# Fitting a nanobody to methyltransferase G

How does a binder grip a surface where oily side chains lie beside charged ones? Covering hydrophobic groups releases water favorably, but burying a charge without a partner is costly. This site on ribosomal RNA small subunit methyltransferase G mixes both across helices and loops.

Target: MDSSCFLFSKEVSDKLEVYYGLIKSWQNKYNLIGSSTLKNTWERHFIDSAQLFSLLPEEKKKSFVYDIGSGAGFPGMVLAIMGRKDIILCESNAKKCNFLEEVKKKTGANVIIDNIRAEALPLNSAVAVTARAVSSLSTLLKISLPLLSKNGVCIFPKGINWKKELLFAQKRFHIDYKLVKSITSEKSSIIVINEARKKNA

Starting nanobody: QVQLVESGGGLVQAGGSLRLSCAASGSISGAVMAGWYRQAPGKQRELVAAILRFGITIYADSVKGRFTLSRDNAKNTVYLQMNSLKPEDTAVYYCNVLTGGFYWGQGTQVTVSS

Predicted structure:
């Protein structure tokens, strides 16, 4: 794990605390994160997101990192606060977008919040696609592959069922991937997909 | 609320060793992350070493093999053993703990003379 994923300057740490406070204040009304993760929000959401930072490709002119189904902004908002300037948060729920805009306002994060369904994003424009806790791996590949620019990658943190999801997706796709061990759970994995193509029926 | 007090800094010749200590005023046994950052004059604060809840230890490439991070939960203390010190290691070293929030020490100066 590259040490850069934990480059929490005092400034970044302060912004993450603002973000954390906003989650707490909005959570009762909007159910931004799962109730079972509330007592472990820093680990289950913030550190879990931050570990992706070193996996992101270099920023590329006119290309973006799309965070699909951002919800409360994980992982994309954390990555933007840590210093990425090419993050677009894609969230179709307008109330969640309002929350994300408030986080952007209060932290100064250099991020775009797009109230759009992922299927409507521009083709061939992503250096990376991230998604956490939003769909099966097979579904994410179907949505994400058309979005990738040349040499673009998908970065998908997956929970305890990651092996089953990978095996299922491999029935439909030829997948060139690597596994990165999650620092927040021994039973989780981050699947980094360099190339994939749909298998012939 | 946790207060962190660093100690063990000072002046040392290149090639020497120092051991930094970070004593916490409260329990850090459940901390998500604990470790050390450093800041040289005119530079941004950078991660030196961190230990995560499940025992994973991360080191900056510039200190890997020379520095060793350890944690004593019974004493609520985090240690940084710094061996084979170089003038480039000169900085203020800050203890950092993430447990319900970010807590920072006031820093301890390490100066490595050539």
């Amino acid at each position: 794990m590259d040490s850069s994923c934990f480059l929490f300057s005092k400034e970044v740490s302060d912004k993450l605390e603002v973000y954390y406070g906003l989650i707490k204040s909005w959570q009762n009304k909007y159910n931004l994160i799962g109730s079972s993760t509330l007592k472990n929000t820093w680990e289950r959401h913030f550190i879990d997101s931050a570990q992706l930072f070193s996996l992101l490709p270099e920023e590329k002119k006119k290309s973006f990192v799309y965070d699909i189904g951002s919800g409360a902004g994980f992982p994309g908002m954390v990555l933007a606060i840590m210093g990425r300037k090419d993050i677009i948060l894609c969230e179709s729920n307008a109330k969640k977008c309002n929350f994300l805009e408030e986080v952007k306002k209060k932290t100064g994060a250099n991020v775009i919040i797009d109230n759009i369904r992922a299927e409507a994003l521009p083709l061939n424009s992503a250096v990376a696609v991230t998604a956490r806790a939003v769909s099966s791996l097979s579904t994410l590949l179907k949505i994400s592959l058309p979005l990738l620019s040349k040499n673009g990658v998908c970065i998908f943190p997956k929970g305890i069922n990651w092996k089953k999801e990978l095996l299922f997706a491999q029935k439909r796709f030829h997948i060139d991937y690597k596994l990165v061990k999650s620092i927040t759970s021994e039973k989780s994995s981050i699947i980094v997909i360099n190339e994939a193509r749909k298998k012939n029926a | 609320q946790v207060q962190l007090v660093e100690s063990g800094g000072g002046l040392v010749q290149a090639g020497g060793s120092l051991r930094l200590s970070c004593a916490a005023s409260g329990s850090i046994s459940g901390a998500v992350m604990a470790g050390w950052y450093r800041q040289a004059p005119g530079k941004q604060r950078e991660l030196v070493a961190a230990i995560l809840r499940f025992g994973i230890t991360i080191y900056a490439d510039s200190v890997k093999g020379r520095f060793t991070l350890s944690r004593d939960n019974a004493k609520n203390t985090v240690y940084l053993q710094m061996n084979s010190l170089k003038p480039e290691d000169t900085a203020v070293y800050y203890c950092n703990v993430l447990t319900g929030g970010f807590y920072w020490g006031q820093g301890t100066q390490v100066t490595v003379s050539s």

Structures, and every verdict on whether binding rises, falls or holds, are computed rather than measured. Numbering is sequential along each chain. Substitutions are always in the binder, in its CDR loops, and each variant is built on and compared with the incumbent, the best design so far.

## Arg53 to His, Gly101 to Arg, Phe102 to Thr

What happens when CDR2 and CDR3 change together? The predicted loss is large, with no reliable pose. In the incumbent, Arg53 forms a salt bridge with the target's Glu43, while Phe102 nestles against target Phe8, Ser13, Leu16, Glu17 and Trp42. Mostly neutral histidine and small threonine are probably poor replacements.

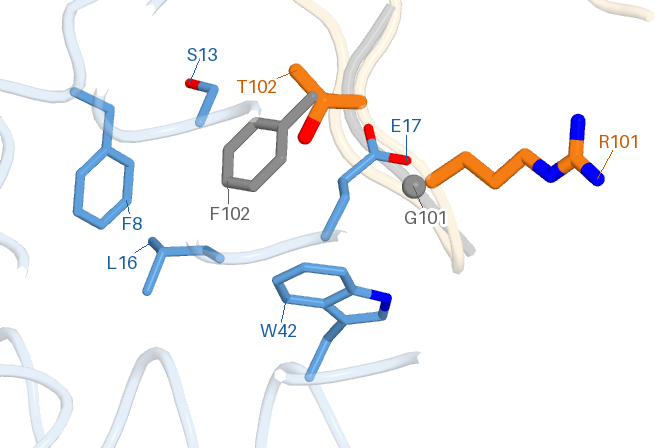
Phe102 to Thr and Gly101 to Arg on the incumbent's pose near target Phe8 and Trp42, with old side chains gray, new ones orange and target residues blue. Each close-up shows one of several predicted models, with close polar atoms joined by dashes; a bond that most other predictions lack is treated as absent in the text.

## Leu98 to Ile, Gly101 to Phe, Phe102 to Gly

Can the CDR3 ring move one position earlier? The predicted effect is strongly negative, and docking becomes uncertain. Gly101 only grazes the target, so a ring there may not replace Phe102. Isoleucine could also disturb Leu98's fit against target Trp42 and Ile47.

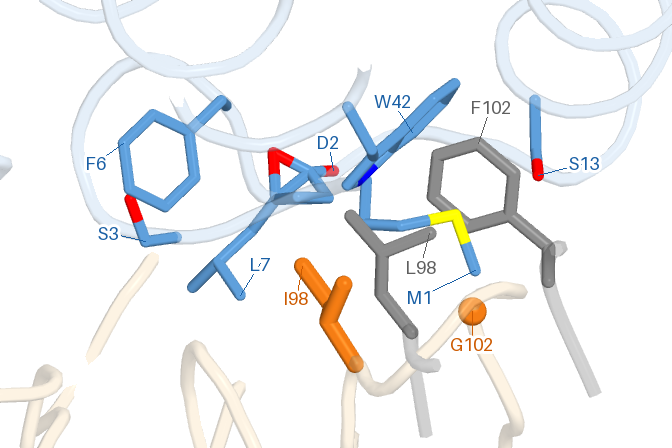
Phe102 to Gly and Leu98 to Ile, with target Phe6, Ser13 and Trp42.

## Phe54 to Tyr, Leu98 to Thr, Gly100 to Trp

How do two hydroxyls and an indole fare? They bring a large predicted loss, without a dependable pose. Although Phe102 remains, threonine shrinks a hydrophobic contact, and tryptophan may crowd the target's Trp42.

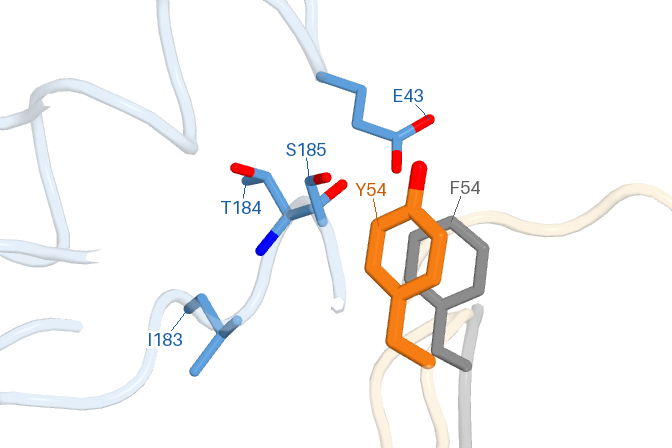
Phe54 to Tyr on the incumbent's pose, beside target Glu43 and Thr184.

## Phe54 to Ile, Ile56 to Val, Gly100 to Asp

What about smaller CDR2 side chains and a CDR3 acid? The predicted effect is positive, making this the incumbent. Ile54 keeps target Thr184 but leaves Glu43, Val56 still meets target Ile183, and Asp100 brushes target Tyr20 and Trp42. The contacts do not readily explain the gain.

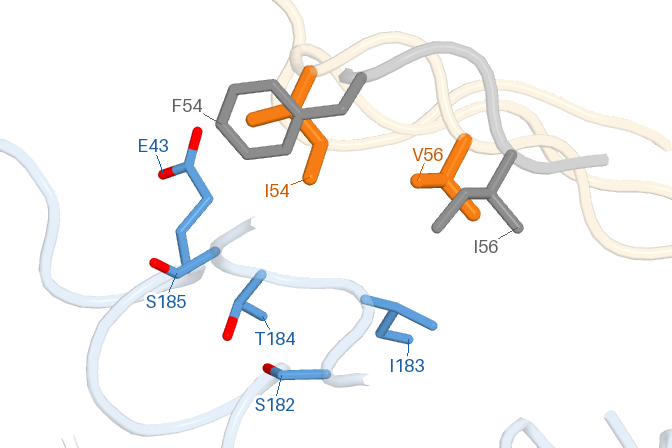
Phe54 to Ile and Ile56 to Val, near target Glu43, Ile183 and Thr184.

## Gly30 to Ser, Ile58 to Leu, Asp100 to Glu

Do conservative substitutions across the loops matter? The predicted effect is about neutral, so the incumbent stays. Leu58 adds target Ser3 and Ile183 to the existing Phe6 contact, without evident benefit. Position 30 still lacks a steady partner, and position 100 remains peripheral.

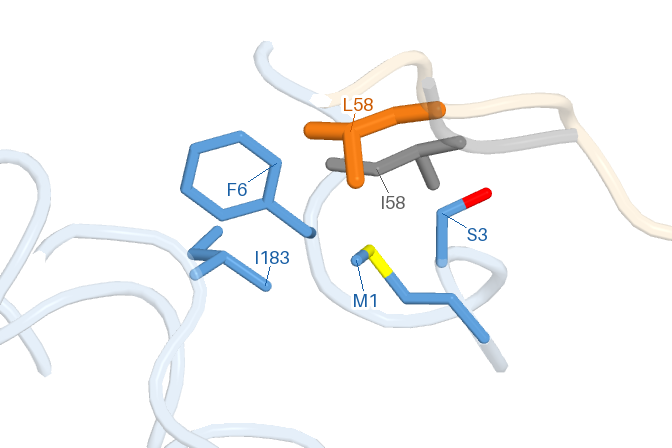
Ile58 to Leu, with target Ser3, Phe6 and Ile183.

## Val32 to Leu, Ile54 to Asn, Ile58 to Val

What follows from enlarging CDR1 while reworking CDR2? A predicted loss. Leu32 gains target Ile47, Asn54 trades target Thr184 for Ile183, and Val58 adds target Cys5. The pose shifts, however, and Phe102 loses target Leu16, so the new contacts may cost a better fit elsewhere.

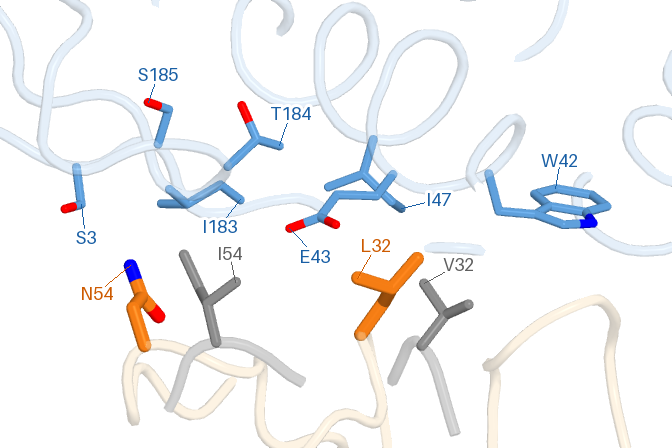
Val32 to Leu and Ile54 to Asn, near target Trp42, Ile47 and Ile183.

## Ile54 to Pro, Leu98 to Tyr, Phe102 to Leu

Can CDR3 shift its ring to 98 while CDR2 takes a proline? The predicted loss is large, leaving no credible pose. Leucine lacks Phe102's flat face, tyrosine may crowd target Trp42, and proline restricts the backbone.

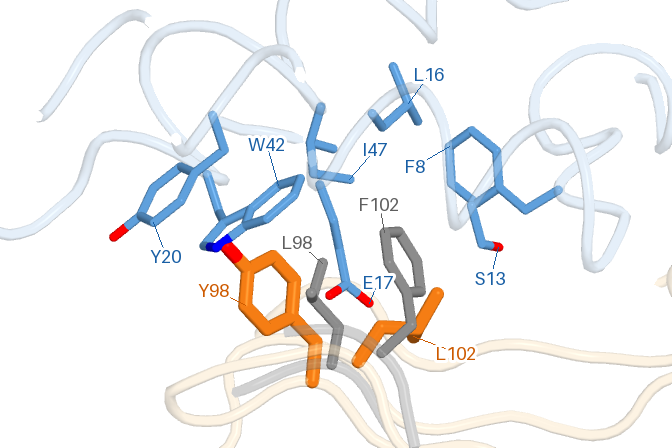
Phe102 to Leu and Leu98 to Tyr on the incumbent's pose, near target Phe8, Trp42 and Ile47.

## Ile58 to Met, Asp100 to Phe, Phe102 to Ser

Would the ring serve at 100? The predicted effect is sharply negative, with no settled pose. Serine probably leaves the target's Phe8 and Leu16 uncovered, which a ring at the margin may not offset.

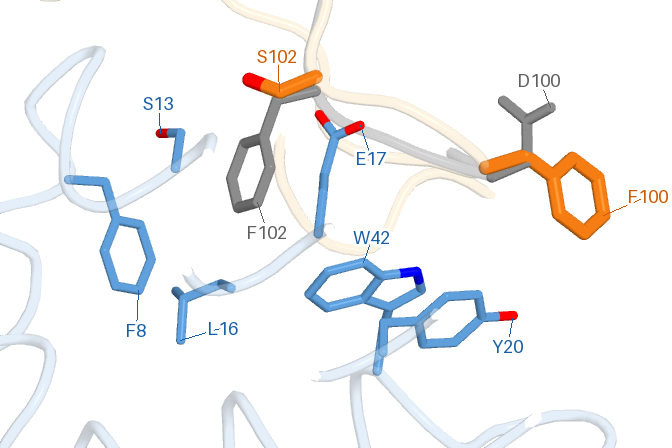
Phe102 to Ser and Asp100 to Phe on the incumbent's pose, near target Leu16, Tyr20 and Trp42.

## Val56 to Thr, Leu98 to Met, Phe102 to Leu

Are these milder replacements tolerated? They give a large predicted loss and no trustworthy pose. Methionine and leucine keep CDR3 oily, suggesting that shape matters too, though threonine also puts a hydroxyl where Val56 meets target Ile183.

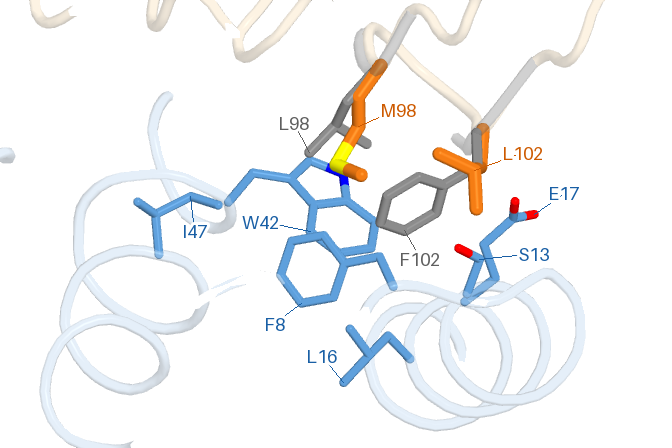
Phe102 to Leu and Leu98 to Met on the incumbent's pose, near target Phe8, Trp42 and Ile47.

## Leu52 to Val, Ile58 to Phe, Phe102 to Leu

What if every replacement is hydrophobic? The predicted effect is heavily negative, and the pose is unresolved. Val52 may fall short of target Ile183, but Leu102 recurs with different companions, making the missing ring the likelier cause.

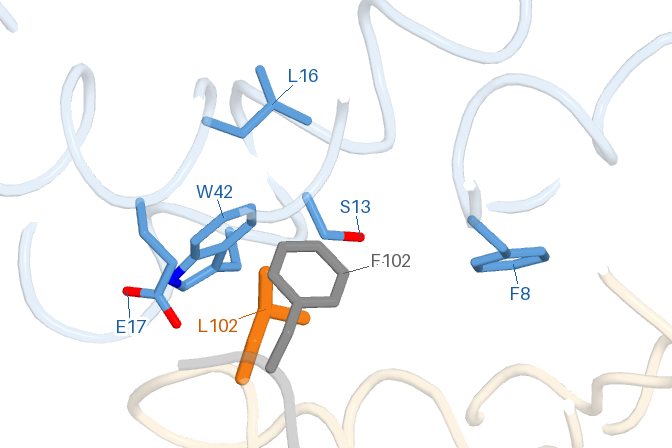
Phe102 to Leu, with target Phe8, Leu16 and Trp42.

## Leu52 to Glu, Thr99 to Arg

How do two new charges fare? They yield a predicted gain and a new incumbent. Glu52 keeps target Ile183 and adds Thr184 and Glu43, despite the latter's like charge. Binder Met33 trades target Phe8 for Phe6 and Ile47. Arg99, like threonine, only skims target Trp42. Broader packing may outweigh repulsion, but neither substitution is isolated.

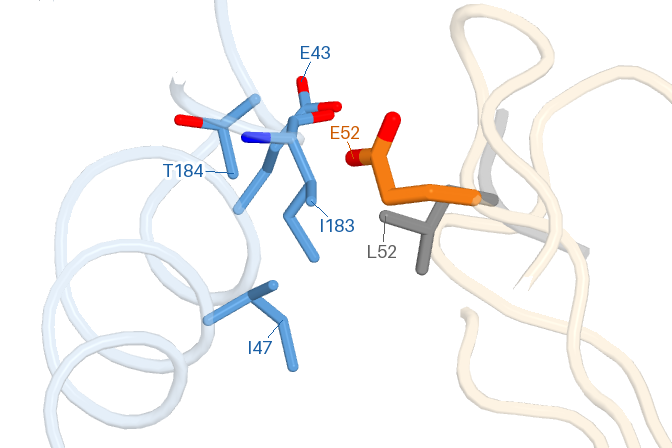
Leu52 to Glu, near target Glu43, Ile183 and Thr184.

## Arg53 to Tyr, Ile54 to Arg, Ile58 to Thr

Can CDR2's arginine move one step along? A large predicted loss follows, with no convincing pose. Tyrosine cannot form the salt bridge to target Glu43. Both isoleucines also go, one from target Ile183, Thr184 and Ser185, the other from target Ser3 and Phe6, so blame may be shared.

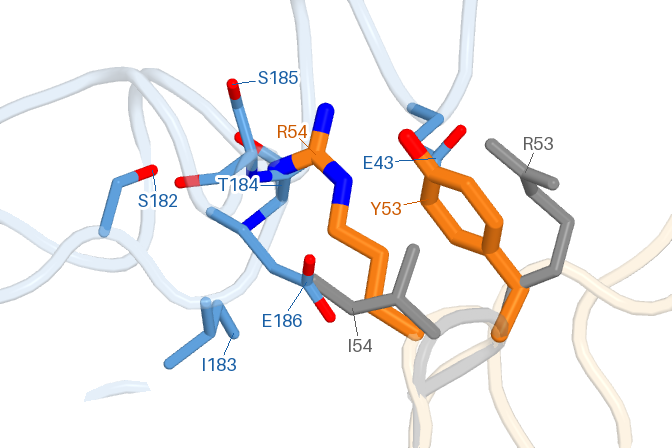
Ile54 to Arg and Arg53 to Tyr on the incumbent's pose, near target Glu43 and Thr184.

## Met33 to Phe, Glu52 to Leu

What does a CDR1 ring do alongside the original leucine? The predicted effect is strongly negative. Phe33 keeps target Phe6 but loses Ile47, Leu52 touches only target Ile183, and other CDR2 contacts thin out. Since earlier incumbents carry Leu52, the rigid ring replacing flexible methionine is the likelier problem.

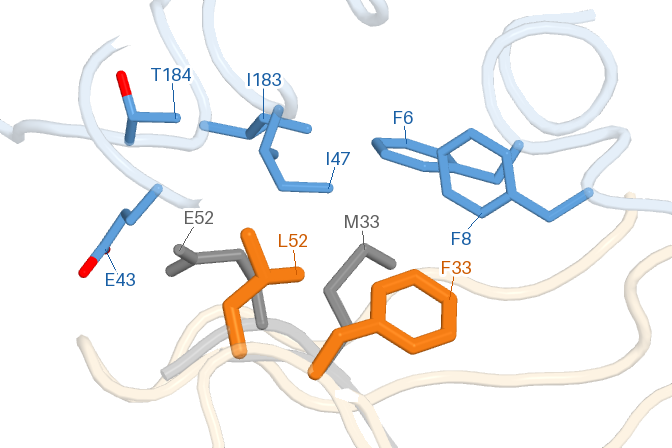
Glu52 to Leu and Met33 to Phe, with target Phe6, Ile47 and Ile183.

## Leu98 to Ile, Gly101 to Trp, Phe102 to Tyr

Does a more aromatic CDR3 help? The predicted loss is large, and no firm pose emerges. Tyrosine keeps the ring, but its hydroxyl may not suit the patch around target Leu16. Bulky Trp101 and branched Ile98 are also suspects.

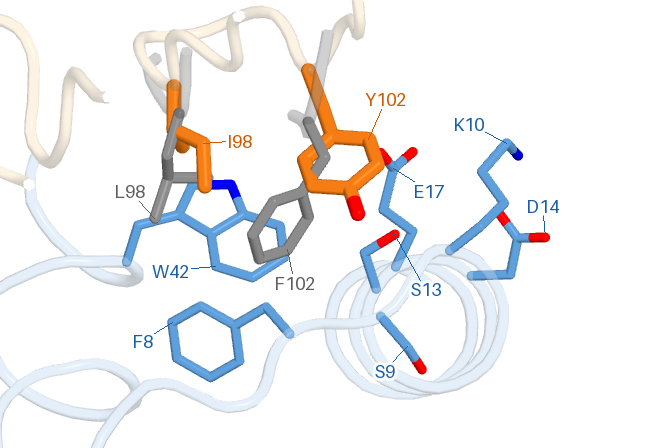
Phe102 to Tyr and Leu98 to Ile on the incumbent's pose, near target Phe8, Glu17 and Trp42.

## Ile58 to Leu, Arg99 to Leu

What do two leucines bring? A predicted loss. Leu58 keeps target Phe6 and exchanges Ser3 for Met1 and Ile183. It appeared earlier in a neutral variant, which hints that Arg99 matters, although position 99's faint contact with target Trp42 does not explain why.

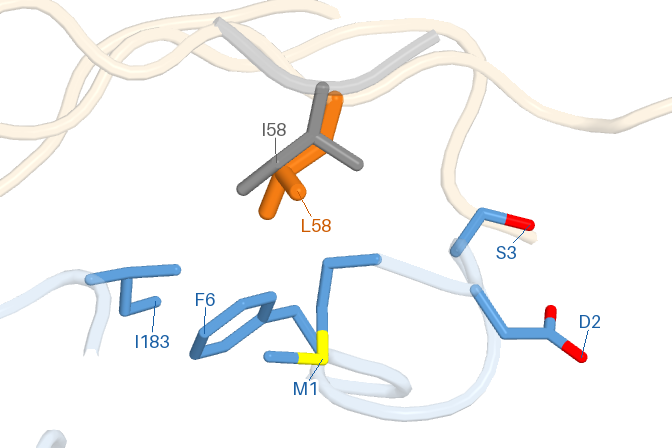
Ile58 to Leu, with target Met1, Phe6 and Ile183.

## Ser29 to Ala, Glu52 to Phe, Val56 to Ile

How does added hydrophobicity in CDR1 and CDR2 fare? The predicted effect is positive, and this becomes the incumbent. Phe52 spans target Phe6, Ile47 and Ile183 and removes the like charge beside Glu43, plausibly driving the gain. Binder Met33 returns to target Phe8. Ile56 keeps target Ile183, while position 29 still has no stable contact.

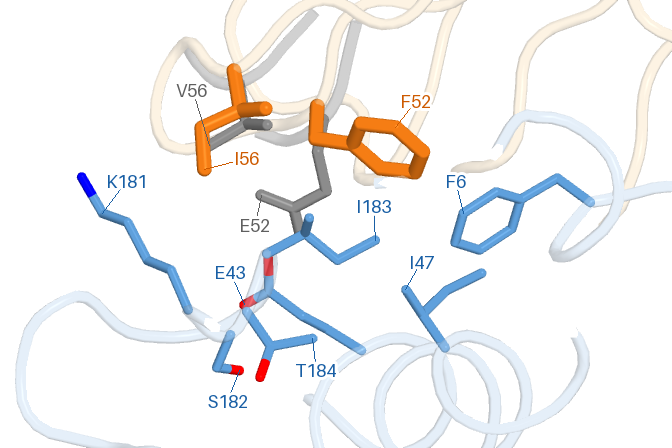
Glu52 to Phe and Val56 to Ile, near target Phe6, Ile47 and Ile183.

## Val32 to Ile, Asp100 to Gly, Phe102 to Tyr

Is tyrosine accepted in different company? The predicted effect is severely negative, without a reliable pose. The hydroxyl is again suspect, but Ile32 adds bulk beside target Glu43 and Ile47, and glycine may loosen the backbone where Asp100 now hydrogen-bonds to target Trp42.

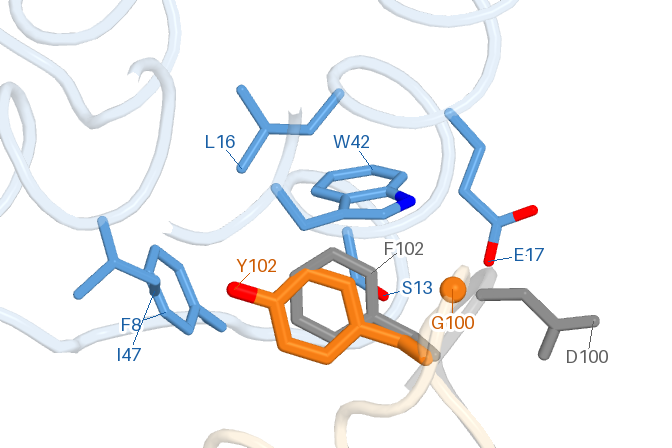
Phe102 to Tyr and Asp100 to Gly on the incumbent's pose, near target Leu16, Glu17 and Trp42.

## The resulting design

The best design carries Ala29, Phe52, Ile54, Arg99 and Asp100, with Ile56 restored. It shows a large predicted gain over the start and a confidently modelled interface.

Final nanobody: QVQLVESGGGLVQAGGSLRLSCAASGSIAGAVMAGWYRQAPGKQRELVAAIFRIGITIYADSVKGRFTLSRDNAKNTVYLQMNSLKPEDTAVYYCNVLRDGFYWGQGTQVTVSS

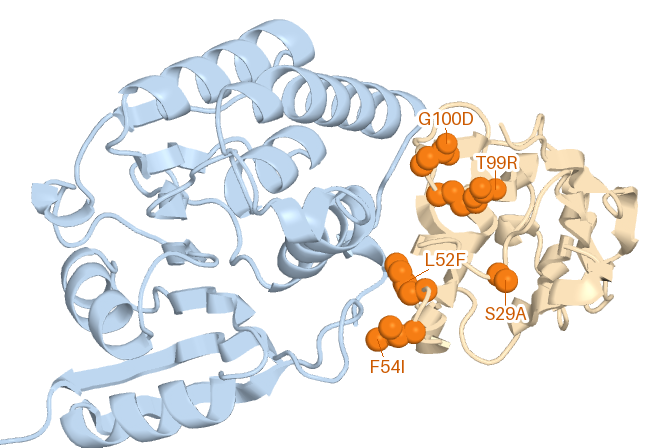
The whole complex, with target pale blue, binder pale orange and side chains that differ from the start as orange spheres.

## What this target wants

The predictions favor phenylalanine at binder position 102, covering target Phe8, Leu16 and Trp42 while its backbone hydrogen-bonds to target Glu17. They favor Leu98 against target Trp42 and Ile47, and Arg53 paired with target Glu43. Every variant replacing one of these three suffers a large predicted loss, though always with other substitutions present.

Around that core, the models prefer Phe52 linking the target's hydrophobic residues, branched aliphatic side chains at 54, 56 and 58, compact Val32 and flexible Met33. Framework Tyr37 and Trp104 add hydrogen bonds to the target's Phe6 backbone and Ser13, and charges suit the peripheral positions 99 and 100. The predictions discourage moving or hydroxylating the ring at 102, placing rings at 33, 100 or 101, and adding contacts at the expense of the core's fit.